The binder covers a lysine- and arginine-rich surface of a rhodanese-related sulfurtransferase from Flavobacteriaceae, formed by several loops and the helices beside them. It is a nanobody (VHH) of 122 residues, numbered sequentially along its chain rather than by an antibody scheme. Nothing here has been measured: all structures and all effects on binding are computed.

Target sequence: MRSLLSVLIINLFFSCTNAQEDKSISTIALKKIVSKNNIQLLDVRTPKEIDEGYIIGARFANFYDKDFYKNASSQLDKSKPVYLYCRSGKRSEKSAKILQENGFVTFNVIGGYNQWKKENN

Starting nanobody: QVQLQESGGGLVQAGDSLRLSCTTSGSTDDIAAVGWFRQAPGEEREFGASISDSGSTKYADSVKGRFTISRDNAKNTVYLQMNSLKAEDTAVYYCAASDYDGLDAVREVDYWGQGTQVTVSS

This is the structural model for those sequences.
């Protein structure tokens, strides 16, 4: 009886861990949900890049800022998914891992702002 | 997938010049800067120079005035002209590429080349 309860608890924790796997979303799919829903969209690019253009509705936290996590997490609700983008996907992939380590569910936008621009010209 | 191919390393005397080349290939649309980092034996990899897609350049203080970075877009090649070489310039030189146009730190690098040895003898 005691060993069965221990096995059940371990299985529940493994199930929670599996819910934190890396996920991605296309810019096409992102466009549909941004137009229809109030989502948590995080742009992790630099201020210079943001001054040149961004996805309307995005919140901002520079990945290269030493306070990146503090700045990002203060704008985000852990109970809802976070959609992350950068210029190409590299910084947002790294940002997603930092957020996931702290309990967020994240989606990385494939192709980043570069791909978004191509589709919205 | 981006591939970086260095060439031009070798053995030279102090005071000599040497030109390194880095050719980029693959999915290069997202590269905003290419640069050179170097690693002397027993040391950490350090920034040398970089050039952005807009043509802006950066140099580490240790190489400023002696090294010149340039780009030939027709050949997808970035060059490092190294003049007045010193023994302390002896290192493996790595080409690096980043989606960040302000590339000057290891943590900003997205792709590395395999490196080319530069040896400067006294």
């Amino acid at each position: 009886m005691r060993s069965l309860l221990s096995v059940l608890i371990i299985n529940l924790f493994f199930s929670c861990t599996n819910a934190q796997e890396d996920k991605s979303i296309s810019t096409i799919a992102l466009k549909k949900i941004v137009s229809k829903n109030n989502i948590q969209l995080l742009d992790v690019r630099t201020p210079k890049e943001i001054d040149e253009g961004y996805i309307i509705g995005a919140r901002f936290a520079n990945f290269y800022d030493k306070d990146f996590y503090k700045n990002a997490s203060s704008q985000l609700d852990k109970s809802k998914p976070v959609y992350l983008y950068c210029r190409s996907g590299k910084r947002s992939e790294k940002s997603a891992k930092i957020l996931q380590e702290n309990g967020f569910v994240t989606f990385n936008v494939i192709g980043g702002y570069n791909q978004w621009k191509k589709e919205n010209n | 997938q981006v591939q970086l191919q260095e060439s031009g390393g070798g053995l030279v005397q102090a005071g000599d010049s040497l030109r390194l080349s880095c050719t980029t290939s693959g999915s290069t649309d997202d590269i905003a800067a290419v640069g050179w980092f170097r690693q002397a034996p027993g040391e950490e990899r350090e920034f040398g120079a970089s050039i952005s897609d807009s043509g802006s350049t950066k140099y580490a203080d240790s190489v400023k005035g002696r090294f010149t970075i340039s780009r030939d877009n027709a050949k997808n090649t970035v060059y490092l002209q190294m003049n007045s070489l010193k023994a302390e310039d002896t290192a493996v030189y790595y080409c690096a590429a980043s989606d960040y146009d302000g590339l000057d730190a290891v943590r900003e690098v997205d792709y590395w080349g395999q490196g080319t040895q530069v040896t400067v003898s006294s």

The site comprises the target's loop residues T46, Y64 and C86 to G89, and its helical residues K48, E49, K90, R91 and K94. The starting binder meets it mainly through CDR3, with contributions from CDR1 and CDR2. Each trial edits the best design so far, called the baseline, and is compared with it.

In trial 1, the binder bearing S98R/D99E/Y111F, all in CDR3, is predicted to engage the target less tightly than the baseline does. In the baseline, S98 grazes the target's Y64 and Y111 lies against its K90. Binder D99 hydrogen-bonds to R87 through the backbone and to S88, and forms a salt bridge with R91. The variant cannot be placed reliably, so its contacts are unknown. Glutamate may be too long for the site of D99, or the new arginine may be repelled by the basic surface. The edits are discarded.

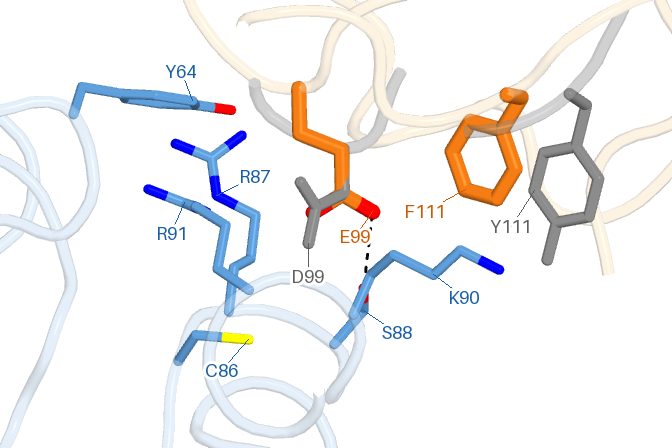
D99E and Y111F near target Y64, R87, S88, K90 and R91, with old side chains in gray, new ones in orange and target residues in blue. In every panel, a dashed line is a polar contact in that particular model; the text follows the consensus of the predictions, so the two can differ.

In trial 2, the CDR3 variant Y100D/R107S is predicted to associate less readily than the baseline. Binder Y100 rests against the target's T46 and Y64, while binder R107 lies along Y64 and hydrogen-bonds to its backbone. No dependable binding mode emerges for the variant. Both replacements are short and polar, so they plausibly leave Y64 uncovered, and neither is kept.

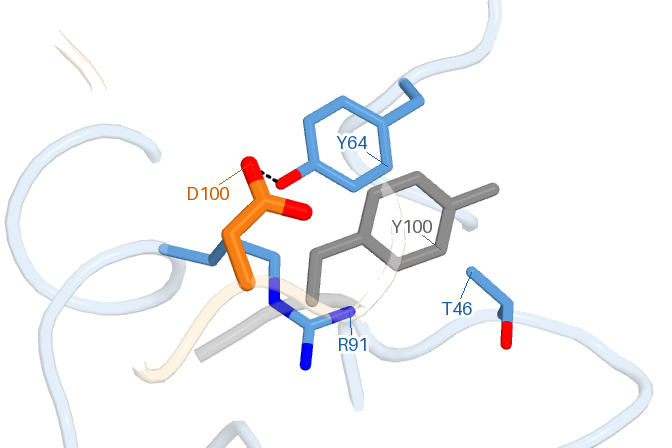
Y100D beside target T46, Y64 and R91.

Trial 3 evaluates D99Y/Y100F, and the result is a looser predicted binder than the baseline. Tyrosine at 99 removes the charge that pairs with the target's R91 and adds bulk beside S88. Phenylalanine at 100 preserves the ring that meets T46 and Y64 but lacks the hydroxyl. The variant's position on the target is uncertain, and either change could be responsible. The baseline stands.

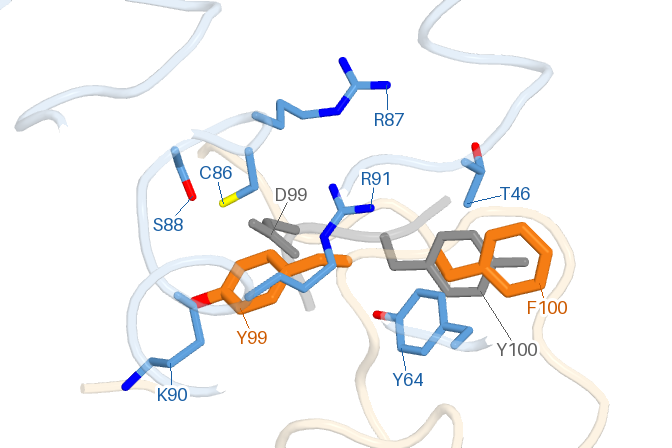
D99Y and Y100F among target T46, Y64, R87, S88, K90 and R91.

In trial 4, the binder carrying Y100W/D101G/D110P is expected to hold the target less tightly than the baseline does. Before the edits, D101 forms a salt bridge with the target's K48, and D110 forms one with K94 while touching K90. The variant loses both carboxylates, enlarges the ring at 100 and introduces residues that may reshape CDR3. It has no reliable modelled pose and is dropped.

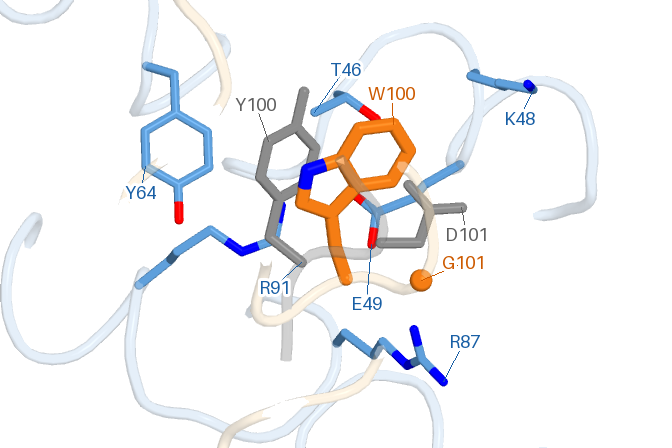
Y100W and D101G near target T46, K48, E49, Y64 and R91.

In trial 5, the D30S/D53Y/Y111S variant associates less readily than the baseline in the prediction. The edits span all three CDRs: D30 touches the target's S88 and hydrogen-bonds to N114, D53 pairs with R87, and Y111 contacts K90. The variant's placement is again unresolved. Removing acidic groups opposite a basic surface is a possible cause, as is shrinking the side chain at 111. The starting design remains the baseline.

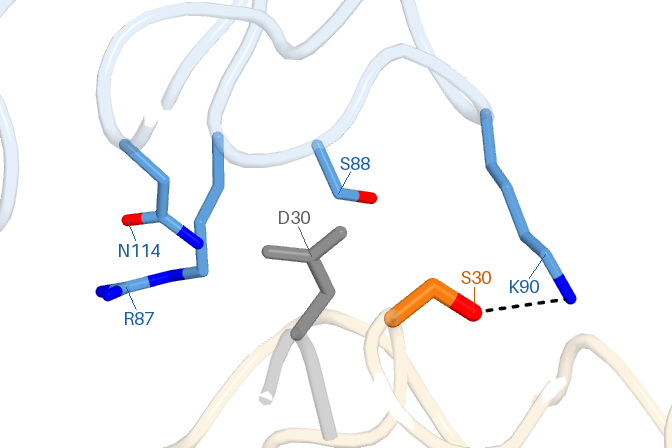
D30S near target R87, S88, K90 and N114.

Trial 6 evaluates D30W/D101E/R107M, which gives a tighter predicted binder than the baseline. In CDR1, W30 trades the aspartate's contacts with the target's S88 and N114 for a backbone hydrogen bond with R87 and packing against K90. A broad indole ring is well suited to covering the hydrocarbon stem of a lysine. Binder D99 also gains contact with K90, whereas Y111 loses it.

In CDR3, E101 maintains the salt bridge with the target's K48, and M107 stays against Y64 without the arginine's hydrogen bond. The trial does not separate the contributions of these edits, and all three enter the baseline.

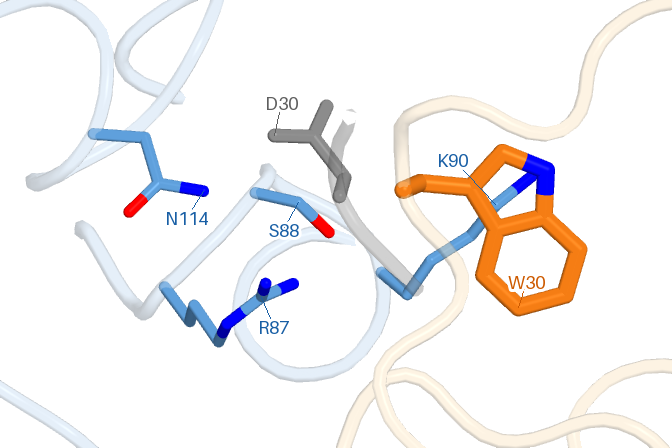
D30W near target R87, S88, K90 and N114.

In trial 7, the binder bearing D29S/E108R is predicted to engage the target more tightly than the baseline does. Although D29 in CDR1 pairs with the target's K118 in the starting design, it has no persistent contact in this baseline, and neither does S29. In CDR3, R108 lies against the target's Y64 as E108 did. Arginine can interact favorably with an aromatic ring, but the unchanged contacts do not explain the gain. Both edits are carried forward.

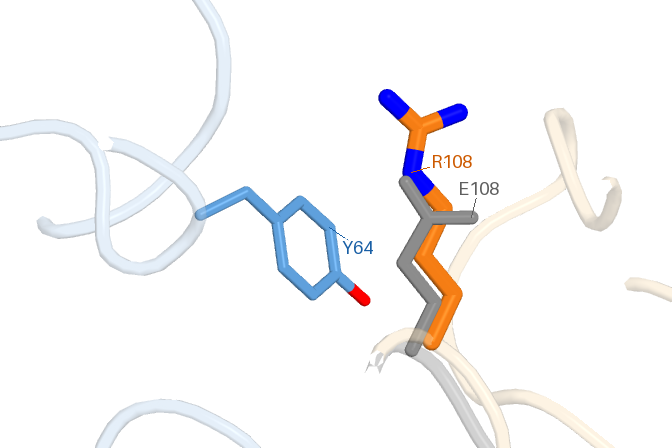
E108R beside target Y64.

In trial 8, the G102E variant is expected to associate more readily than the baseline. Glycine at this CDR3 position makes no lasting contact, whereas glutamate reaches the target's K48 and forms a salt bridge. The bridge from binder E101 to K48, not steadily present in the baseline, also returns. Because this is a single edit, the gain belongs to G102E, probably through better charge pairing around that lysine. It joins the baseline.

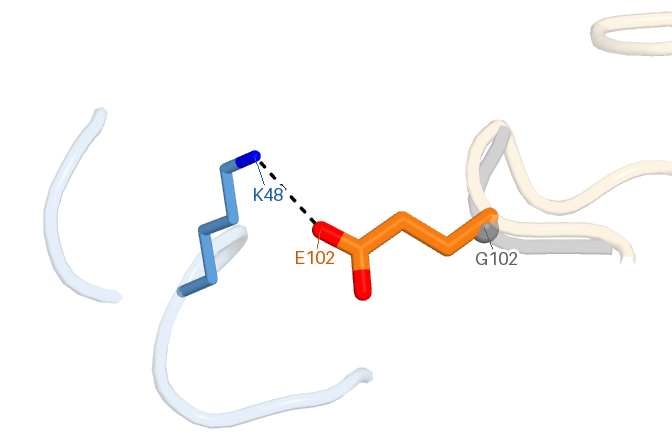
G102E beside target K48.

Trial 9 evaluates the reversion W30D, and the result is a looser predicted binder than the baseline. Aspartate preserves the backbone hydrogen bond with the target's R87 but sits against S88 instead of K90. Binder Y111 returns to K90, D99 loses contact with it, and the bridge from E102 to K48 disappears. This comparison isolates a benefit of tryptophan, and suggests that covering K90 matters more here than adding negative charge. W30 is retained.

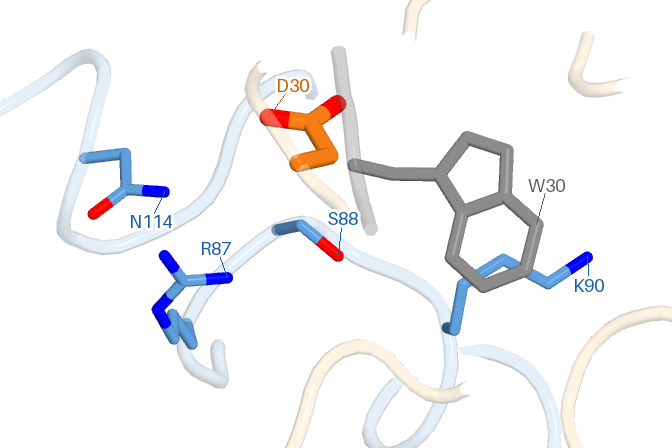
W30D near target R87, S88, K90 and N114.

In trial 10, the binder with S98D/D99K is predicted to engage the target far less tightly than the baseline does. S98 only brushes the target's Y64, but D99 hydrogen-bonds to S88, lies against K90 and R91, and forms a salt bridge with R91. No trustworthy pose is obtained for the variant. Lysine at 99 would put positive charge beside basic target residues, and an aspartate one position earlier apparently cannot compensate, or is itself harmful. Both edits are rejected.

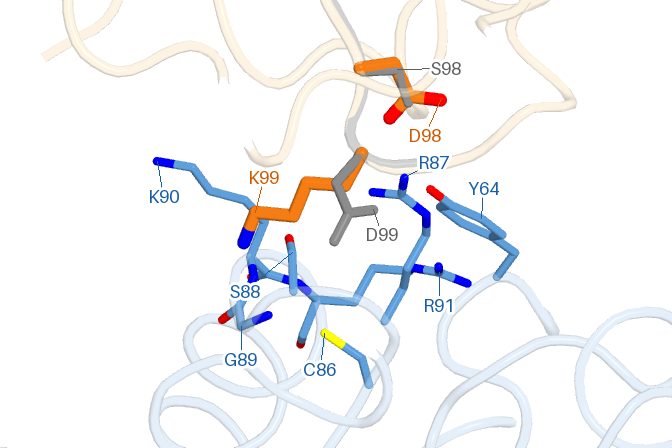
D99K and S98D, laid onto the earlier design's pose, near target Y64, R87, S88, K90 and R91.

In trial 11, the W30S/E101D/A105S variant is computed to associate less readily than the baseline. S30 keeps the backbone hydrogen bond with the target's R87 but gives up K90. As in trial 9, binder Y111 gains contact with that lysine and D99 loses it. D101 still pairs with the target's K48, and CDR3 position 105 has no stable contact as either alanine or serine. Loss of the tryptophan is therefore the likeliest cause, though it is not isolated here. The baseline is unchanged.

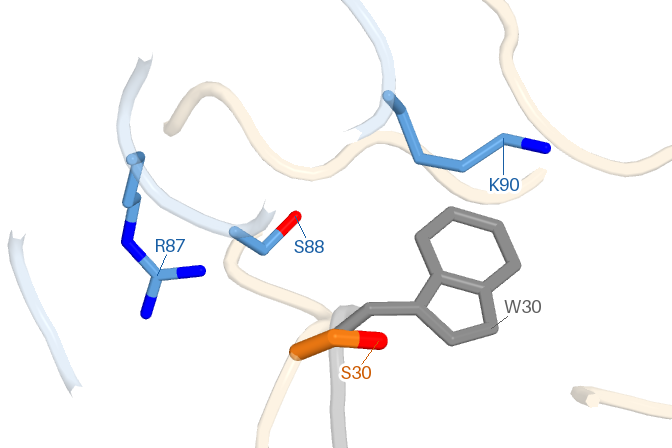
W30S near target R87, S88 and K90.

Trial 12 evaluates I31L/A32N/Y100D, which yields a far looser predicted binder than the baseline. In CDR1, I31 lightly touches the target's R87 and A32 sits against it. In this baseline, Y100 hydrogen-bonds to the target's T46 and nestles among T46, E49, Y64 and R91. The variant cannot be positioned with confidence. Aspartate would underfill that space and bring negative charge near E49, while asparagine at 32 may crowd R87. None of the edits is kept.

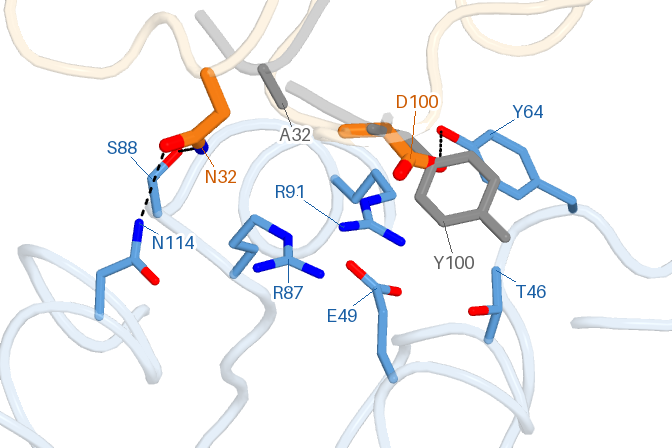
Y100D and A32N near target T46, E49, Y64, R87 and R91.

In trial 13, the binder bearing R108N is expected to engage the target less tightly than the baseline does. Asparagine still touches the target's Y64, but the salt bridge between binder E101 and the target's K48 is lost. The longer, charged arginine may make a better contact with the ring or help to position CDR3. It stays in the baseline.

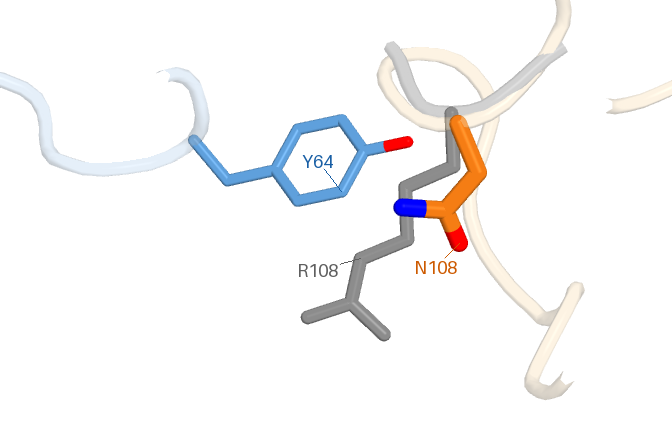
R108N beside target Y64.

In trial 14, the Y100L/M107Y variant is predicted to associate far less readily than the baseline. Leucine lacks both the flat ring that Y100 sets among the target's T46, E49, Y64 and R91 and a hydroxyl for hydrogen bonding. At 107, a rigid ring replaces the flexible methionine against Y64. With no reliable pose for the variant, these effects cannot be told apart, and both edits are discarded.

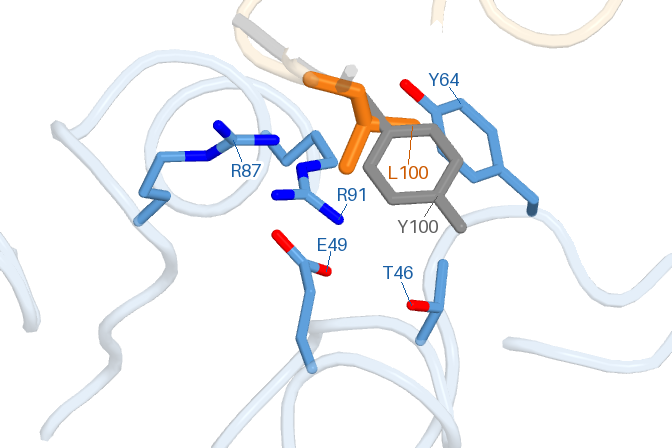
Y100L among target T46, E49, Y64, R87 and R91.

Trial 15 evaluates R108F, and the result is a looser predicted binder than the baseline. Phenylalanine remains against the target's Y64, but contacts shift along CDR3. Binder D99 gains a salt bridge with R87 and E102 gains packing against K48, while Y100 loses R91, D110 loses K90, and E101 loses its bridge to K48. That bridge also fails with asparagine at 108, which suggests that arginine supports the arrangement of the loop as well as touching Y64. R108 is retained.

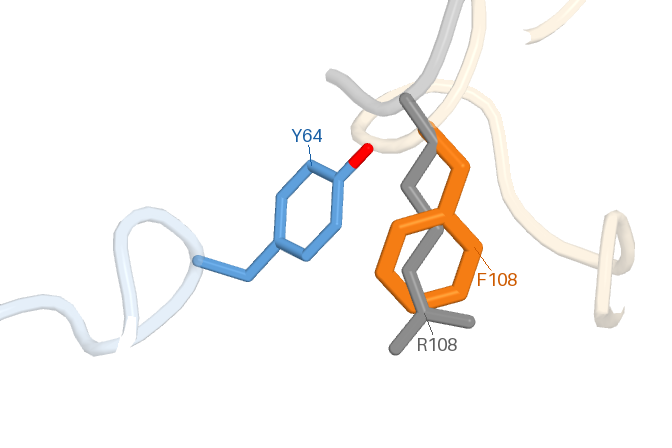
R108F beside target Y64.

The best design overall is the baseline established in trial 8, carrying D29S/D30W/D101E/G102E/R107M/E108R. It is predicted to bind far better than the starting nanobody, and its modelled interface is of moderate confidence.

Final nanobody: QVQLQESGGGLVQAGDSLRLSCTTSGSTSWIAAVGWFRQAPGEEREFGASISDSGSTKYADSVKGRFTISRDNAKNTVYLQMNSLKAEDTAVYYCAASDYEELDAVMRVDYWGQGTQVTVSS

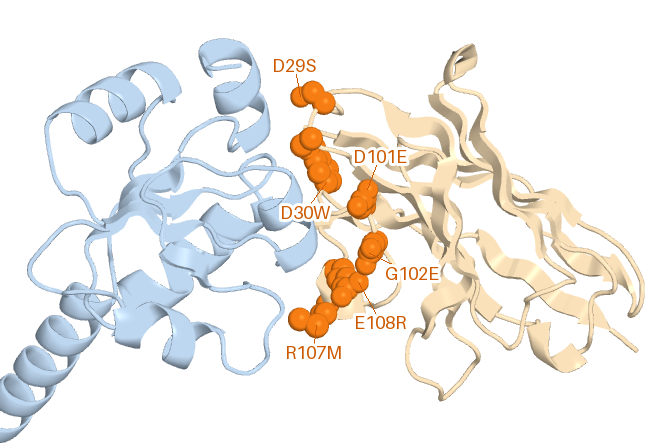
The whole final complex, with the target in pale blue, the binder in pale orange and the side chains that differ from the start as orange spheres.

The predictions favor a binder whose CDR3 sets acidic side chains against the target's basic residues: D99 at R91, E101 and E102 at K48, and D110 at K94. They favor tyrosine at 100, filling the space among T46, E49, Y64 and R91, with methionine at 107 and arginine at 108 against Y64. In CDR1, they favor tryptophan at 30 to cover K90, with the small A32 left beside R87. Single edits support W30, E102 and R108 directly, whereas the other preferences rest on contacts and combined edits.

The predictions disfavor small polar residues at 30, glycine at 102, and asparagine or phenylalanine at 108. Every variant that replaces D99 or Y100 fares worse, always alongside other edits, so both are best left in place. Negative charge appears useful where it reaches a basic partner, but not as a substitute for the large side chains that cover the target's K90 and Y64.